Changing a nanobody against an SCP2 domain protein

The target was an SCP2 sterol-binding domain-containing protein from Actinomycetota.

Target sequence: MTTGTSERRRSPAAAFFDDLAGRGCEPLLKNVSGTIRFDLDDGGRVEHWSVSIDEGDVAVSHSRARADAVIRLAKSTFEGMIGGRVNAMAATLRGELVAEGDLSLMTMFQRVFPGPAGT

Starting nanobody, numbered sequentially along the chain: EVQLVESGGGLVEAGGSLRLSCVASGLTSSIQFMAWFRQVPGQEREFVSHIVRRGRHTYYADSVKGRFTISRDNAKNAMYLQMNELKPDDTAVYYCAATNSNTIYDDDPDDYDFWGQGTQVTVSS

All structures and effects on binding described here came from calculation, with no experimental measurement.

The first candidate carried D111Y in the binder's CDR3. The starting design, which served as the baseline, could not be placed reliably on the target, so D111 had no known partner. Predicted affinity was essentially unchanged. Trading the acid for an aromatic ring left the placement uncertain, and the change was not kept.

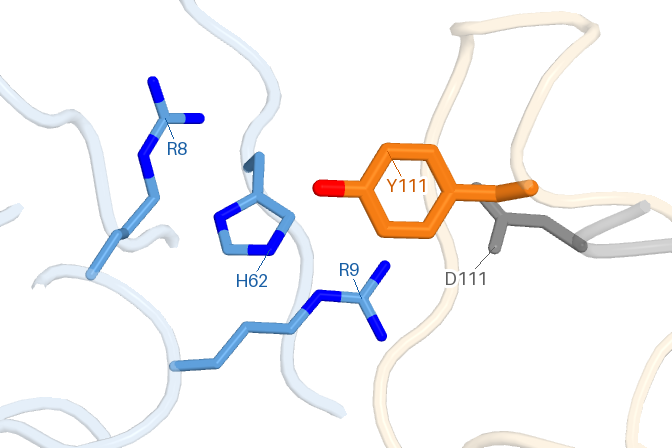
D111Y beside target R8, R9 and H62, with the old side chain gray, the new one orange and target residues blue, as in all the close-ups. Dashes in these pictures mark polar contacts in a single prediction; a bond that most other predictions lack is treated as absent in the text.

I104V shortened a CDR3 side chain, also without assignable contacts, by one carbon. This lowered predicted affinity. The valine variant had no dependable position either, so contacts offered no explanation.

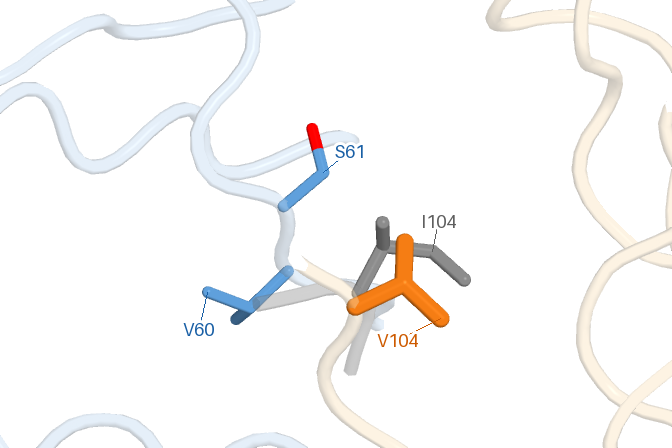
I104V with target V60 and S61.

V52S/D107N/D110I made a hydrophobic CDR2 residue polar and removed two acids from CDR3, none of them with an established partner. Predicted affinity came out below the baseline's. The complex remained undefined, and the three effects could not be separated.

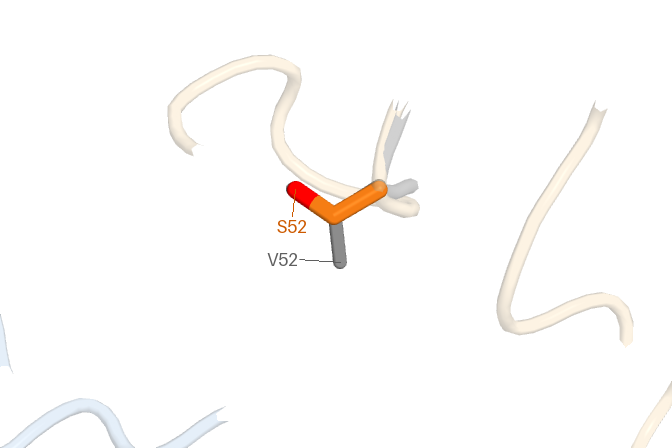
V52S, with the old binder overlaid on the new pose and no target residue near enough to draw.

In CDR2, Y59Q exchanged a tyrosine of unknown contacts for a flexible amide. The candidate had lower predicted affinity. A flat surface suited to packing was gone, but without a trustworthy model there was no telling what it had met.

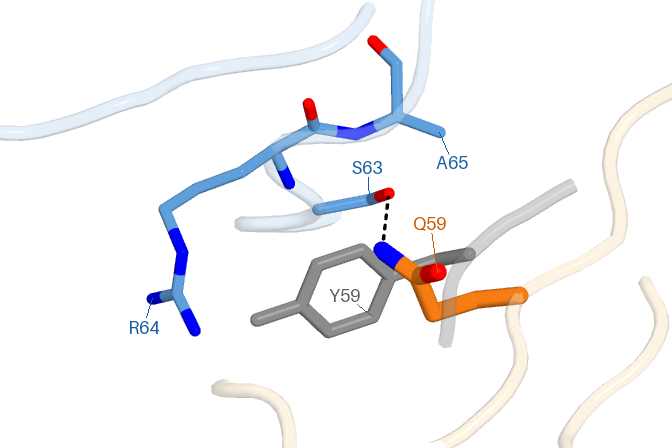
Y59Q alongside target S63, R64 and A65.

G55L/Y105I/D107T gave a CDR2 glycine a bulky side chain and put branched residues in place of a CDR3 tyrosine and aspartate. What the originals touched was unresolved. Predicted affinity fell, again with no settled binding mode to show which change mattered.

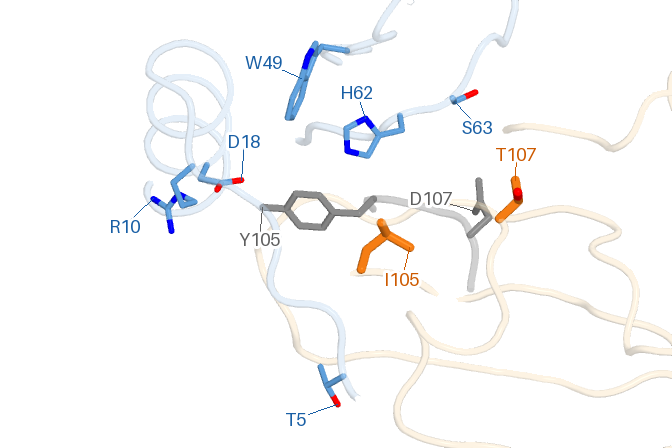
Y105I and D107T among target T5, R10, D18, W49, H62 and S63.

Y105L tested that same tyrosine alone, keeping a hydrophobic group while removing the ring and hydroxyl. Here too predicted affinity was lower. No contacts could be assigned, though the result suggested that the tyrosine supplied something an aliphatic side chain did not.

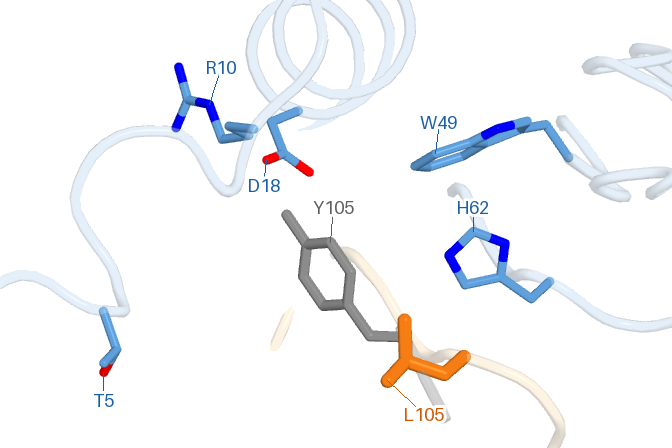
Y105L with target T5, R10, D18, W49 and H62.

G55S placed a small polar side chain on the CDR2 glycine, whose surroundings on the target were still unknown. Predicted affinity dropped, and the placement stayed ambiguous. Glycine allows backbone angles that other residues resist, so the cost may have arisen within the loop itself.

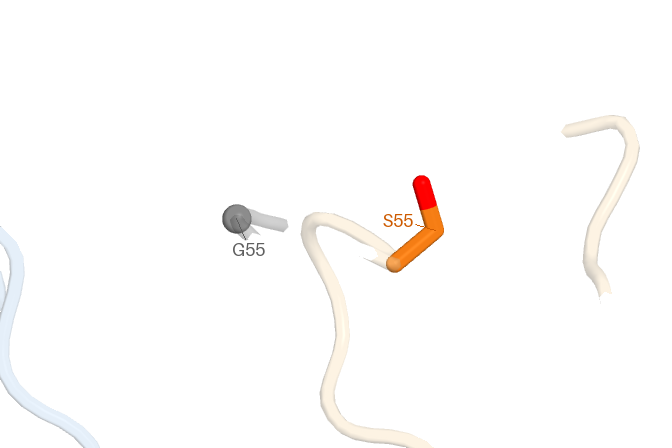
G55S, with the old binder overlaid on the new pose and no target residue within drawing range.

Next door, R56I replaced a long, positive side chain, with no identified partner, by a branched hydrophobic one. The result was lower predicted affinity. Loss of the charge may have mattered, but the model was too uncertain to say. The starting sequence remained the baseline.

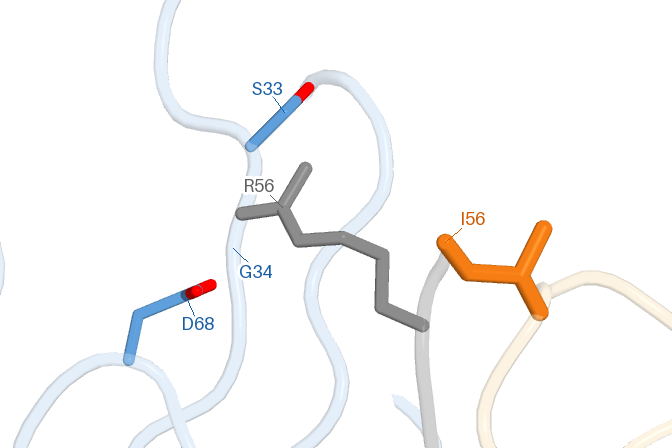
R56I near target S33, G34 and D68.

V52L/N102R/T103I lengthened a hydrophobic side chain in CDR2 and swapped two small polar CDR3 residues for arginine and isoleucine. None of the three old residues had defined contacts. Predicted affinity was much higher, and the nanobody now took a well-defined position.

Binder L52 rested on A59 in a target strand. R102 lay against target A21 and G24, formed a salt bridge with D57, and hydrogen bonded to V60, backbone to backbone. I103 sat against F17, D18 and A21 of a target helix and V60 of the strand. The isoleucine probably covered this largely nonpolar patch better than threonine could, while arginine offered both a long stem for packing and a charge for the nearby acid. No single change could be credited, and all three entered the new baseline.

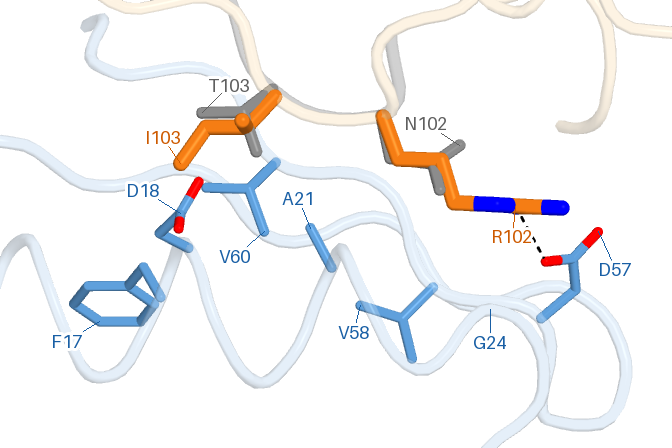
N102R and T103I with target F17, D18, A21, G24, D57, V58 and V60.

I104V was then tried on this background, where the backbone of I104 hydrogen bonded to target V60 and H62. Predicted affinity held about level. Valine kept those bonds and leaned on target S61, and binder R54 gained a contact with target D54. In this arrangement the position seemed to work mainly through its main chain, which either branched residue could present to the target strand. The baseline kept isoleucine.

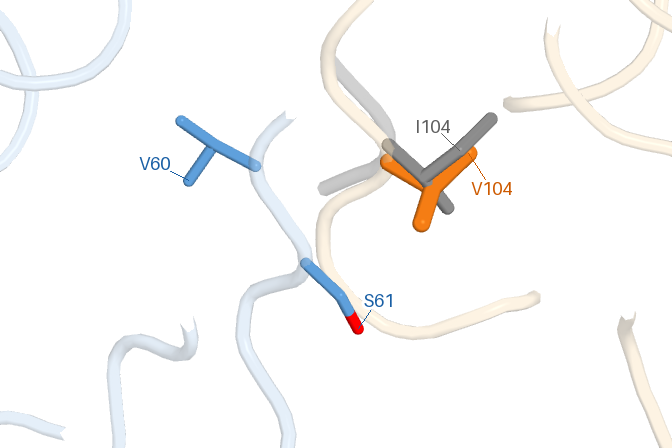
I104V next to target V60 and S61.

D111Y was also repeated, with binder D111 now forming a salt bridge to R9 in a target loop. Predicted affinity was lower. The tyrosine only grazed R9, and new contacts from binder I104 to target S61 and binder Y105 to target H62 apparently did not compensate. The likely cost was the lost charge pair, which the unplaced starting design may never have formed. Aspartate stayed.

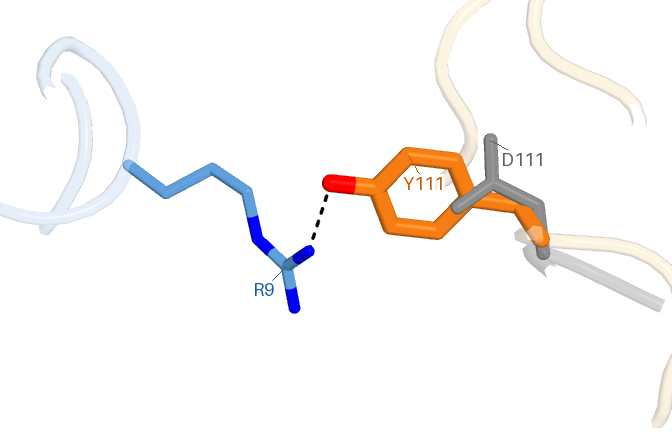
D111Y and target R9.

F33W/L52I/Y105S altered all three CDRs. Binder F33 and L52 had both rested on target A59, while Y105 lay against target R9 and W49 and donated a hydrogen bond to D18. Predicted affinity fell sharply. W33 met S61 instead of A59, I52 stayed on A59, and S105 merely brushed H62. Binder D106 picked up target S63, but Y59 lost it, and R102 lost both G24 and its salt bridge to D57. Serine was probably too short to do the tyrosine's work, and the larger ring at 33 may have shifted the fit, though neither effect was isolated.

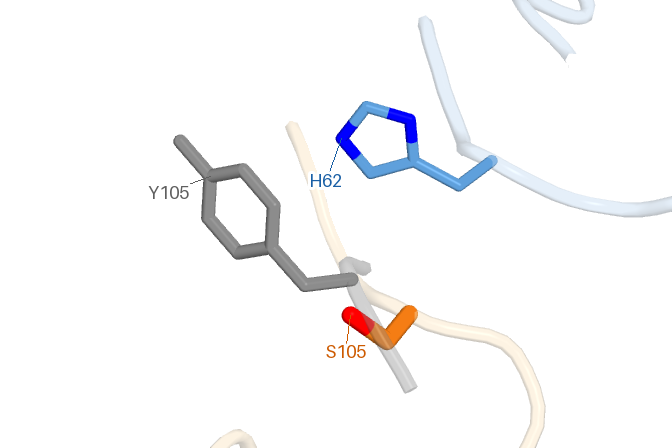
Y105S near target H62, with the old binder overlaid on the new pose.

D108T removed a negative charge from CDR3, at a residue that had made only glancing contact with target T5. Predicted affinity rose. T108 had no persistent partner on the target; elsewhere, binder I104 gained target S61 and binder Y105 lost target W49. These contacts did not explain the gain. One possibility was reduced repulsion within the binder's run of aspartates from 106 to 108. The change was carried into the baseline.

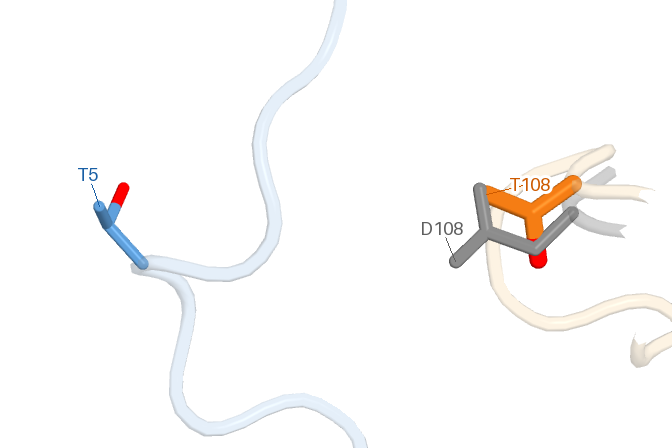
D108T beside target T5.

F33N/L52I/R54N changed the two binder residues resting on target A59, along with binder R54, which formed salt bridges to target D54 and D57. Predicted affinity was far lower, and the nanobody could no longer be placed with confidence. Asparagine offered neither the phenyl ring's nonpolar surface nor the arginine's charge, so two kinds of support were plausibly lost together. The share due to L52I was unknown.

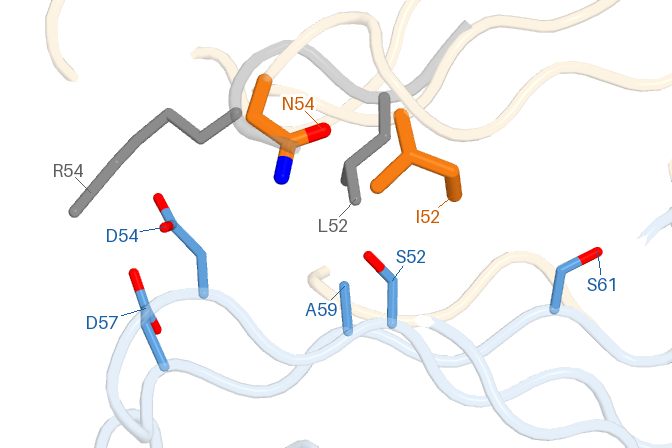
R54N and L52I with target S52, D54, D57, A59 and S61, the variant overlaid on the earlier pose.

D111Y came up again, now alongside T108, with D111 still paired to target R9. The candidate showed a large drop in predicted affinity. Y111 made only a passing contact with target R8. Binder F33 gained target S61 and H57 gained A65, while Y59 lost A65, I104 lost S61, and binder R56 came close to the like charge of target R66. Losing the salt bridge seemed to let the interface slip into a poorer arrangement. On both well-placed backgrounds, then, the predictions preferred aspartate.

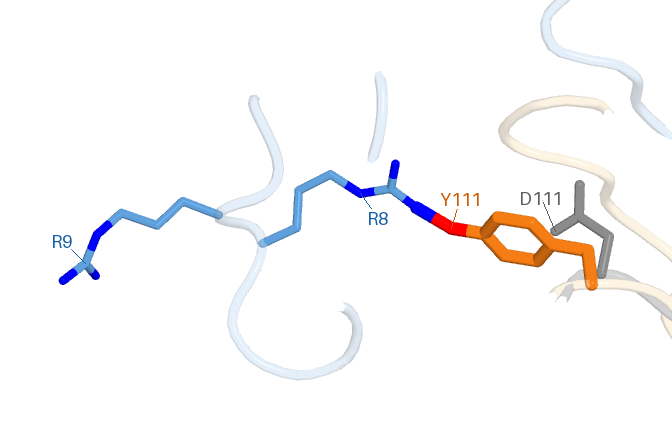
D111Y with target R8 and R9.

F33L/Y59N/D111E removed two aromatic rings and lengthened that acid. Binder F33 had covered target A59, binder Y59 had lain along the target loop of S63, R64 and A65, and D111 had paired with R9. Predicted affinity ended far below the baseline's, with no reliable placement left. The smaller side chains probably could not replace the rings' packing. Glutamate kept the charge, but whether it would serve alone was not tested.

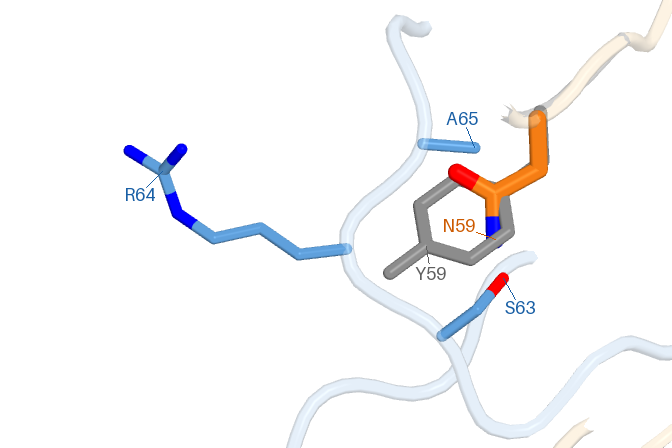
Y59N with target S63, R64 and A65, the variant overlaid on the earlier pose.

Y59D/R102H/I103W changed the same tyrosine on the S63 to A65 loop, together with two CDR3 residues. Binder R102 had contacted target A21 and G24, paired with D57, and hydrogen bonded to the backbone of V58 and V60. I103 had sat against F17, D18 and V60. There was a steep fall in predicted affinity, and the binding mode became undefined. Histidine lacks arginine's reach and dependable charge, tryptophan may have been too bulky between helix and strand, and aspartate offered little packing surface. Any of these could have contributed.

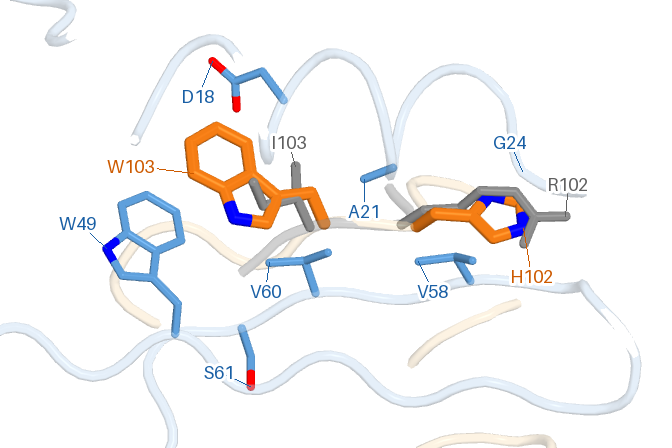
R102H and I103W among target D18, A21, G24, W49, V58, V60 and S61.

T58D introduced an acid in CDR2, where the threonine had only skimmed target A65. Predicted affinity was higher. D58 touched A65 just as lightly, while binder R54 lost its salt bridge to target D57 and binder R102 lost its hydrogen bond to the backbone of target V58. The contacts did not account for the improvement, although a longer-range attraction to the arginines in that target loop was conceivable. This candidate became the baseline.

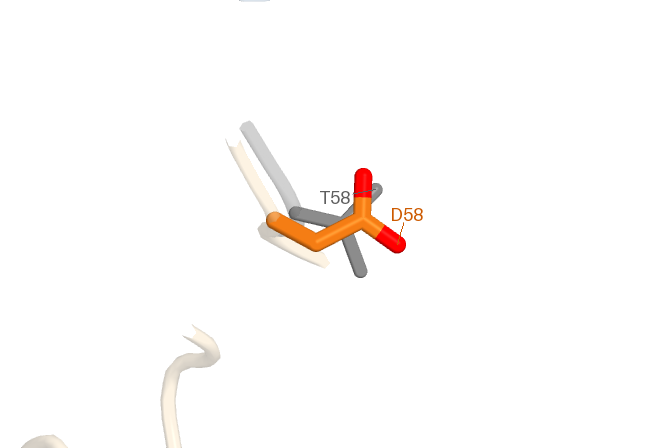
T58D, with no target residue close enough to be drawn.

The best design overall was therefore V52L/T58D/N102R/T103I/D108T, with a confidently modelled interface and much higher predicted affinity than the starting nanobody.

Final sequence: EVQLVESGGGLVEAGGSLRLSCVASGLTSSIQFMAWFRQVPGQEREFVSHILRRGRHDYYADSVKGRFTISRDNAKNAMYLQMNELKPDDTAVYYCAATNSRIIYDDTPDDYDFWGQGTQVTVSS

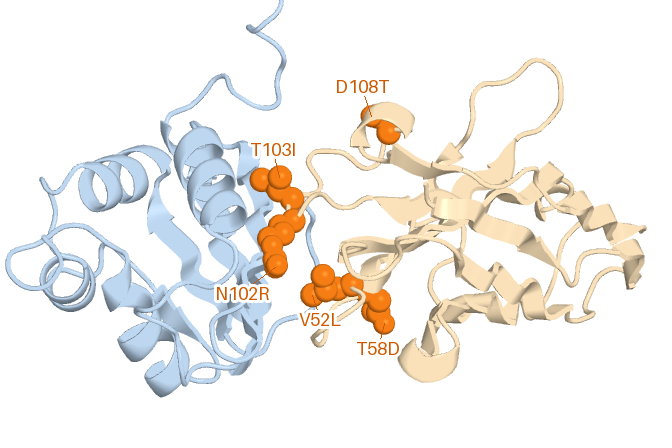
The whole final complex, with the target pale blue, the binder pale orange and side chains that differ from the start as orange spheres.

Against this target, the predictions favored a CDR3 running along the exposed strand, with the backbone of binder residues 102, 104 and 105 hydrogen bonding to target V60 and H62. They favored a long side chain, arginine, at 102 to reach target A21 and G24, and a medium-sized hydrophobic one, isoleucine, at 103 to cover F17, D18, A21 and V60. Position 104 accepted isoleucine or valine once the binder was seated, while 105 did best as a tyrosine bonding to target D18. Around this core, binder F33 and L52 supplied nonpolar cover for target A59, binder Y59 laid a ring along S63 to A65, and binder R56 paired with target D68. Several of these preferences rested on grouped changes or uncertain models.

The predictions also favored threonine at binder 108 and aspartate at 58, both peripheral and neither explained by direct contacts. Aspartate at 111 was worth keeping, although its salt bridge to target R9, seen in earlier baselines, was not among the final model's main contacts. The changes to avoid were tyrosine at 111, removal of the rings at 59 and 105, loss of G55 or R56, and combinations that disturbed the cover over target A59 or the binder's R102 and I103 pair.